Editing a helical minibinder against a nuclear transport factor 2 family protein

Target, a nuclear transport factor 2 family protein from Alphaproteobacteria: MSTAYAELAQAMDLYFDGFYTGDVDTLKKVFHPDCHLISGTGGSLANDPMEAVYARVRGRAKPSEVGQRRYDHILSIDLAGPETALVTCRIGLEPRLYTDYLNFVKLDGQWRIVSKVYTWVPVAEAAGAHPVTTAQAAE

Starting binder, 86 residues: SREELERILERARELLRDEGDVIEEVAELLKEAAEVLSAMGYPQAIEFEDDYMAVVIYMGDEENDKPVLRAFLQRLIRHLEHVLAS

Modelled complex:
């Protein structure tokens, strides 16, 4: 298995854990400061610098403190070269379930996210059933 | 109502141009926008509630807050322009 794939999986652990615990210092280890988060969900452009993203993380209830379900899932890691990759993933910040396209570059030996384009749906719309009890039993 | 959204849009544009300390004004506008959009059934209302919480709870008073306030106002303006254009 390539070292780059292992490194990107480790970067994604910081991404997932940083959002789950609401830990901006952890997120700063994986996001490049010049990264923007971009979305067209709902028909209008969101284009947020990292300072806005961190303000939201600081301002909301931490998922870990309220026991939110984790939806973390890497969908793909696509290496374009030794310093360039696309990682796609699912991440949940209830009531929203995100699908993220994360463009990574490797700088000074570290993988950093330099752009994120994402969409979201309500968790209830995506889940189709209770995650623990109902959907599998009904089949 | 649409009339409320139009007033909010005009206020957002005014705050975007204001060079002074508008933290409180932006917070109140985001809260109002979230409430009106929620009542009208727009799921993006929750995003503006998140921005309100970011301003009220964790943004303080520093120069570094101005780019964040601009980003929040611009997102609100774009969404309201989209809604009102339909």

The site on the target ran from a loop at Gly42 to Leu45, through a strand ending at Pro49, to a helical stretch bearing Glu51, Ala52, Ala55, Arg56, Arg58 and Gly59. Pro95, Arg96 and Trp120 formed a further patch. The binder met this surface with its third and fourth helices. All structures and changes in binding were computed, and none was measured in the laboratory. Each candidate was made from, and compared with, the best design so far, called the parent.

The first candidate carried I46D. Ile46, in binder helix 3, had rested against target Pro95. With this edit present, the binder's hold was predicted to loosen greatly. No reliable bound arrangement emerged. Aspartate is shorter than isoleucine and charged, so it probably made a poor partner for the nonpolar proline ring.

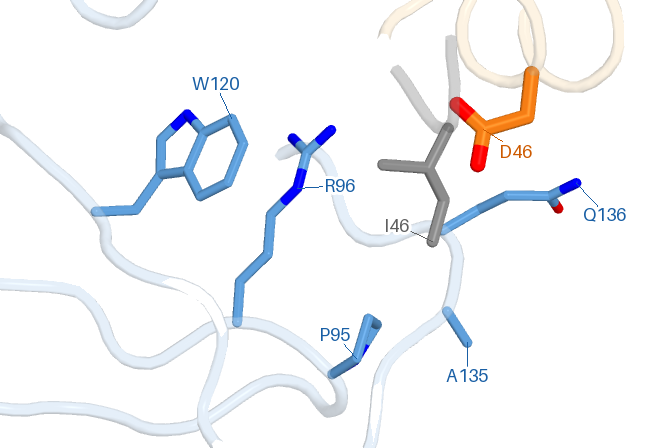
I46D near target Pro95, Arg96 and Trp120, with the old side chain gray, the new one orange and target residues blue. Each close-up shows one of several predicted models, with close polar atoms joined by dashes; the description keeps to bonds found in a majority of the models.

The next candidate was E47Y+D51Y+F72M. Binder Glu47 had hydrogen-bonded to target Trp120, Asp51 had formed a salt bridge with target Arg56, and Phe72 had lain against target Ala52 and Arg56. The predicted interface was far worse than the parent's, and the binder could not be placed with confidence. Trading two acids for bulky rings beside an arginine-rich surface may have been costly, but the three edits could not be separated.

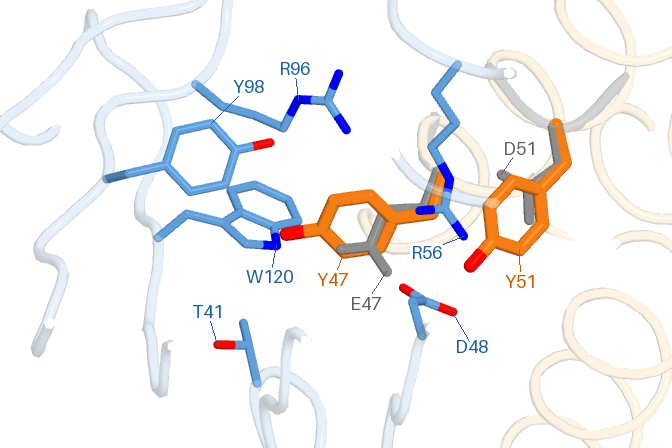
E47Y and D51Y laid onto the parent's pose, near target Arg56, Arg96 and Trp120.

I46L returned to the isoleucine that met target Pro95. According to the prediction, it made the binder neither appreciably better nor worse at holding the target. Leu46 only grazed target Pro95 and Arg96, and binder Gln44 lost touch with target Gly42. A close fit to the proline was apparently dispensable.

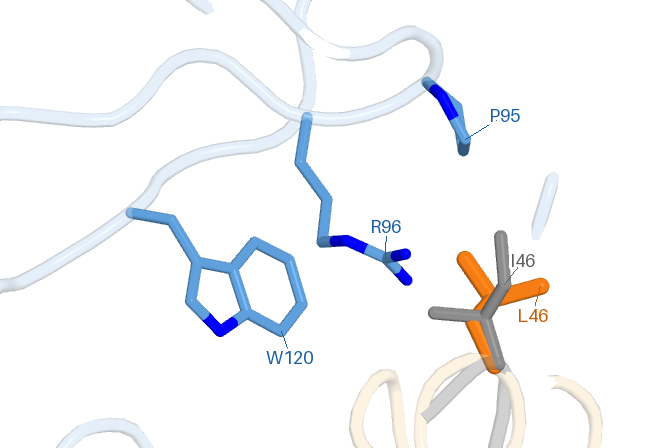
I46L near target Pro95, Arg96 and Trp120.

P67K changed a proline in helix 4 that had made no lasting contact with the target. The variant was predicted to be a stronger binder than the parent. Lys67 lay against target Pro49 and Glu51 and formed a salt bridge with the latter. Lysine probably suited this spot because its hydrocarbon stem could cover the proline while its charged tip reached the acid. This candidate became the parent.

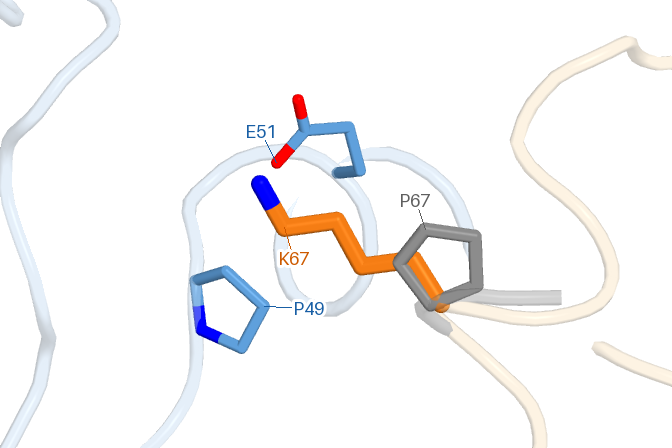
P67K beside target Pro49 and Glu51.

In P43Y+N64L+V68T, the replaced residues were Pro43, which had brushed target Trp120, the loop residue Asn64, which had met target Glu51, and Val68, which had covered target Glu51 and Ala52. The edits weakened predicted binding. Tyr43 packed against target Trp120 and Pro122, but Leu64 only skimmed target Ala55 and Thr68 kept Ala52 alone. Binder Lys67 also lost its salt bridge. Giving up the contacts around target Glu51 probably outweighed anything the tyrosine added.

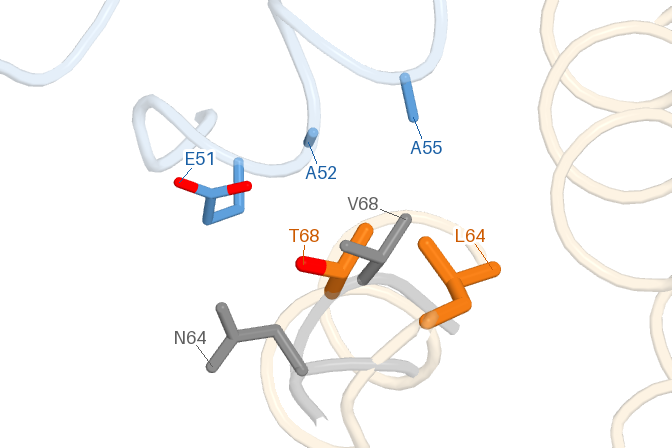
V68T and N64L near target Glu51, Ala52 and Ala55.

I46L+M53R+Y58E altered helix 3. In this parent Ile46 touched target Pro95, Arg96 and Trp120, Met53 lay just within reach of target Gly59, and Tyr58 leaned on target Arg58. With these edits, the binder's hold was expected to become much looser, and no dependable complex was obtained. Since I46L had been tolerated earlier, suspicion fell on the other two edits, which brought another positive charge toward the target's arginines and removed an aromatic ring.

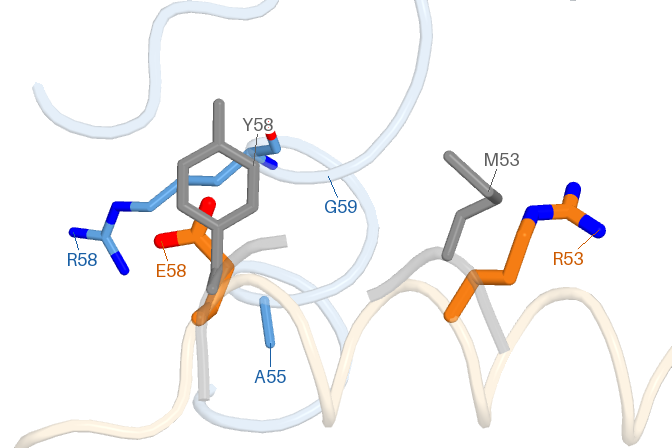
Y58E and M53R near target Ala55, Arg58 and Gly59.

D50E+V55I+Y58L made milder substitutions in the same helix. Asp50 had formed a salt bridge with target Arg96, Val55 had no regular partner, and Tyr58 had met target Arg58. The modelled interface was worse than the parent's. Neither Glu50 nor Ile55 held a steady contact, and Leu58 merely brushed target Ala55. Binder Glu47 took over the bridge to Arg96 but lost its hydrogen bond to target Trp120. Keeping the charge at position 50 and a nonpolar group at 58 seemed insufficient when their shapes changed.

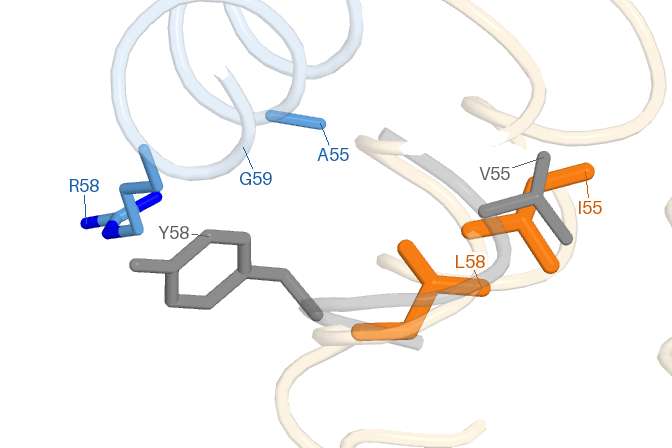
Y58L and V55I near target Ala55, Arg58 and Gly59.

A45G+I46D+D65A replaced Ile46, on the target's Pro95 patch, along with two residues that had no persistent target contact. The prediction made this binder far worse at holding the target. Asp46 kept only marginal contact with target Pro95 and Arg96, the other new residues found no partner, and binder Lys67 no longer packed against target Pro49 and Glu51. Glycine tends to destabilize helices and may have added to the cost of losing the isoleucine.

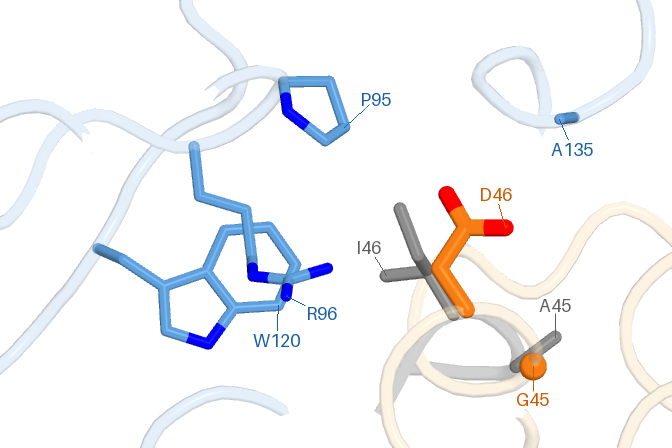
I46D and A45G near target Pro95, Arg96 and Trp120.

Q44S+A54D+H82T involved two parts of the site. Gln44 had touched target Gly42, His82 had hydrogen-bonded to the backbone of target Gly42 and Gly43, and Ala54 had sat against target Ala55 and Arg56. The variant was predicted to be a much weaker binder, with no convincing docked position. Threonine may have been too short to reach the glycine loop, and aspartate too polar or too large for the alanine's place.

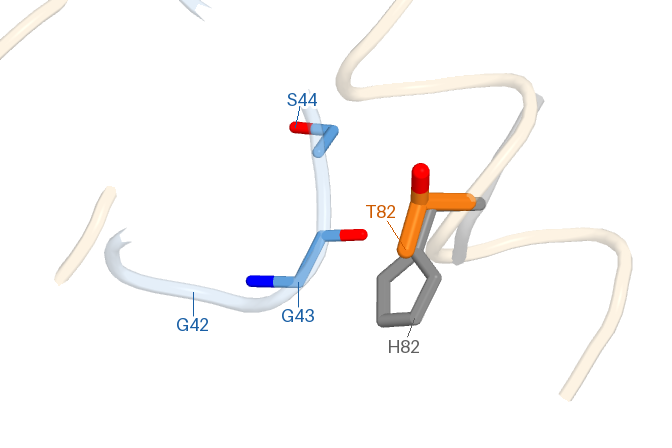
H82T laid onto the parent's pose, beside target Gly42, Gly43 and Ser44.

I46D was then made alone in the Lys67 parent, again removing the side chain that met target Pro95, Arg96 and Trp120. It greatly weakened predicted binding. Asp46 formed a salt bridge with target Arg96, as did binder Glu47, but Glu47 left target Trp120. The new charge pairs apparently did not repay the lost contacts with the proline and tryptophan.

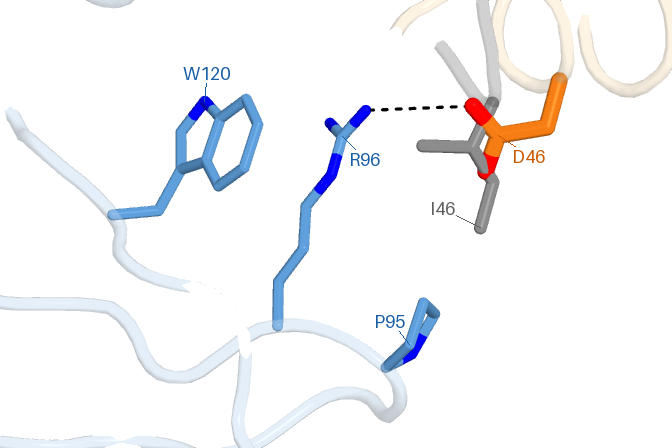
I46D in the Lys67 parent, near target Pro95, Arg96 and Trp120.

A54L+A71I+R75A enlarged two alanines and shortened an arginine. Ala54 had faced target Ala55 and Arg56, and Ala71 had faced target Pro49. Arg75 had touched target Ala46 while lying close to the like charge of target Arg56. With this combination, the predicted hold loosened sharply, and the binder's placement became uncertain. Any relief of charge repulsion may have been overwhelmed by crowding where the alanines had allowed a close approach.

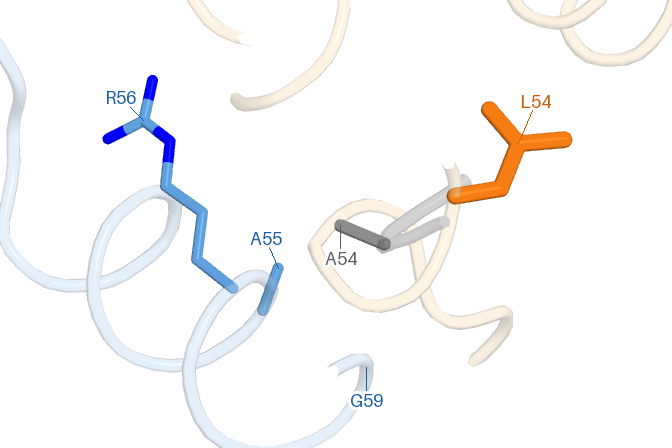
A54L laid onto the parent's pose, near target Ala55, Arg56 and Gly59.

I46D+I57N+H79F came next. Ile46 had covered the target's Pro95 patch, Ile57 had rested on target Gly59, and His79 had hydrogen-bonded to target Ser44. The predicted interface was better than the parent's. Asn57 stayed against Gly59 and added a hydrogen bond to its backbone, which an amide can do and isoleucine cannot. Phe79 lightly touched target Gly42 and Ser44, while Asp46 grazed Pro95 and Arg96. Binder Glu47 kept its hold on target Trp120. Because I46D alone had been harmful, the other two edits, singly or together, seemed to have offset it or changed its effect. All three were carried into the new parent.

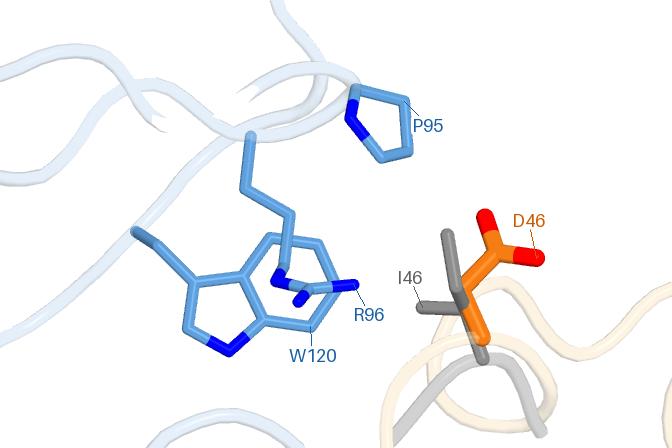
I46D, one of this candidate's edits, near target Pro95, Arg96 and Trp120.

In E47Q+A71L+F79W, the old Glu47 had touched target Arg96 and hydrogen-bonded to target Trp120, Ala71 had met target Pro49, and Phe79 had skimmed target Gly42 and Ser44. According to the prediction, the edits left the binder far worse at holding the target. Gln47 kept only Arg96. Leu71 still touched Pro49 and Trp79 pressed more fully on the loop, but binder Lys67 lost its packing against target Pro49 and Glu51. The larger side chains may have displaced helix 4, although the lost charge at position 47 could also have mattered.

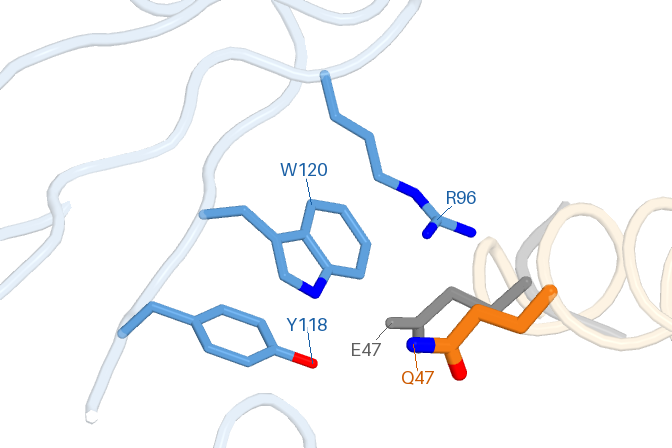
E47Q near target Arg96, Tyr118 and Trp120.

S38T changed a serine in helix 2 that lay away from the target. The variant's predicted binding was about the same as the parent's. Thr38 found no partner either, as expected for a methyl group added outside the interface, and the edit was not kept.

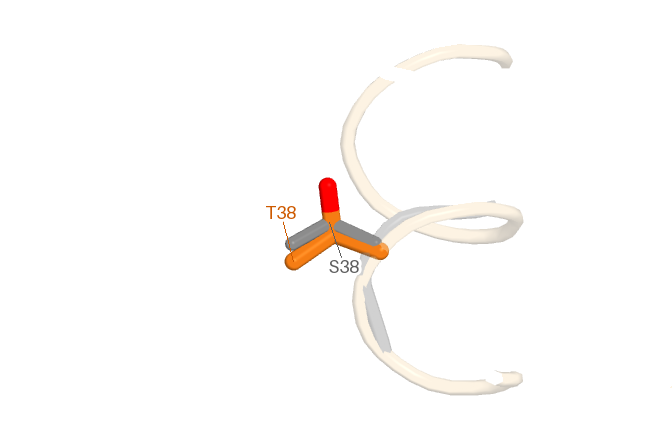
S38T, with no target residue close enough to be drawn.

F79Q replaced the ring that lightly touched target Gly42 and Ser44. It weakened predicted binding. Gln79 hydrogen-bonded to Ser44, as the original histidine had, but binder Glu47 lost its packing on target Trp120, and binder Arg75 exchanged target Ala46 for a salt bridge with target Asp48. Phenylalanine may have helped to seat the helix, although its slight contacts did not explain the preference.

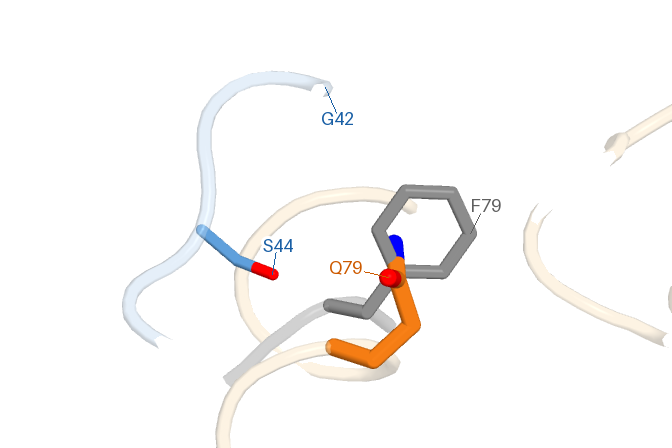
F79Q beside target Gly42 and Ser44.

D51S removed the acid that had formed a salt bridge with target Arg56. With serine present, the binder's hold was predicted to stay about the same, so the parent was retained. Ser51 hydrogen-bonded to Arg56, and binder Arg75 gained hydrogen bonds to target Ser44 and Leu45, while binder Glu47 lost target Arg96 and Trp120. These changes may have balanced, and a small polar group appeared sufficient at position 51.

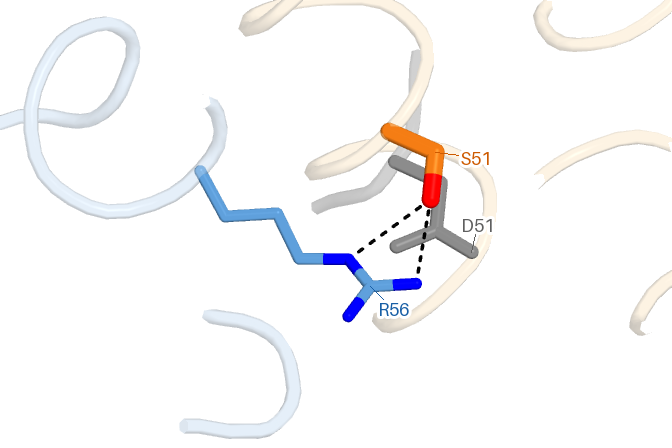
D51S beside target Arg56.

R78E reversed the charge of a helix 4 residue that had lain along target Leu45. The computed interface was worse than the parent's. Glu78 made only glancing contact with target Ser44 and Leu45, and binder Asp50 lost its bridge to target Arg96, which paired with binder Glu47 instead. Arginine's longer stem probably covered the leucine better, though an effect of charge could not be excluded.

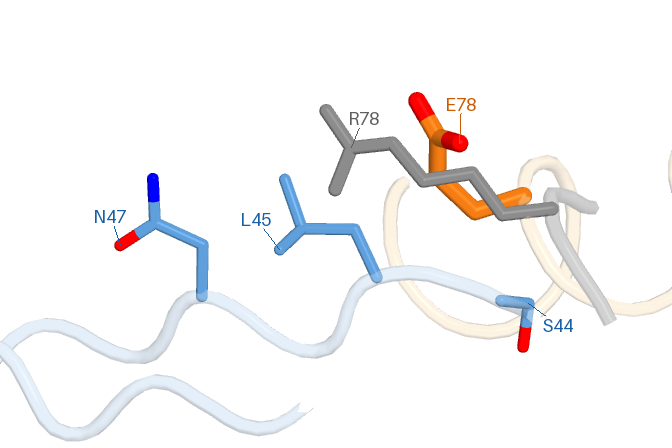
R78E near target Ser44, Leu45 and Asn47.

N57T replaced the amide that had hydrogen-bonded to the backbone of target Gly59. The prediction made this binder worse at holding the target. Thr57 still touched Gly59 but made no such bond, and target Arg96 again switched from binder Asp50 to Glu47. Threonine's hydroxyl probably could not reach the backbone, which supported a contribution from Asn57.

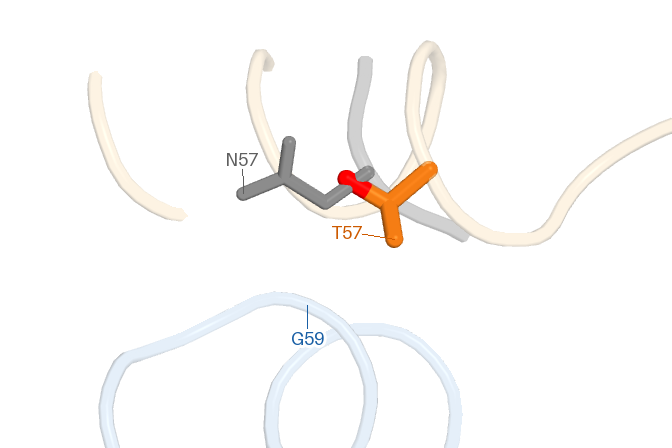
N57T beside target Gly59.

The best design overall was therefore the one carrying I46D+I57N+P67K+H79F. Its interface was modelled with confidence, and its predicted binding was far better than that of the starting design.

Final binder: SREELERILERARELLRDEGDVIEEVAELLKEAAEVLSAMGYPQADEFEDDYMAVVNYMGDEENDKKVLRAFLQRLIRFLEHVLAS

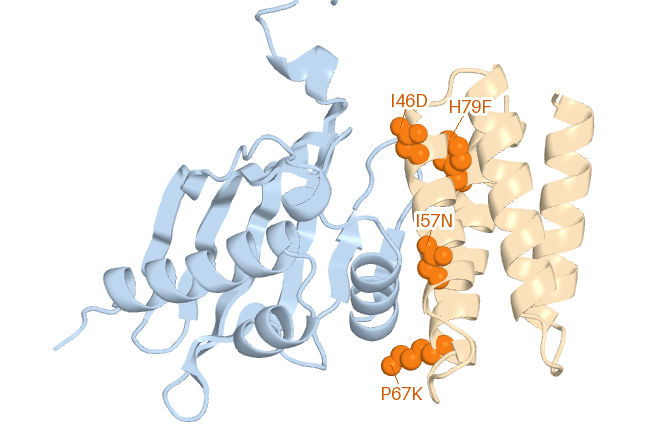
The whole final complex, with the target pale blue, the binder pale orange and the side chains that differ from the start as orange spheres.

Taken together, the predictions favored a binder that engaged the target along both helices. The clearest preferences were lysine at binder position 67 for target Pro49 and Glu51, asparagine at 57 for the backbone of target Gly59, arginine at 78 along target Leu45, and phenylalanine over glutamine at 79. Position 51 accepted aspartate or serine opposite target Arg56. Position 46 favored a nonpolar side chain over aspartate, which did well only in the company of Asn57 and Phe79.

Other preferences rested on combined edits and were less certain. These were binder Glu47 by target Trp120, Asp50 by target Arg96, Tyr58 against target Arg58, Asn64 and Val68 by target Glu51, Phe72 over target Ala52 and Arg56, and His82 at the target's glycine loop. The predictions argued for keeping binder positions 54 and 71 small, and against accepting a new salt bridge or hydrogen bond at the price of established packing.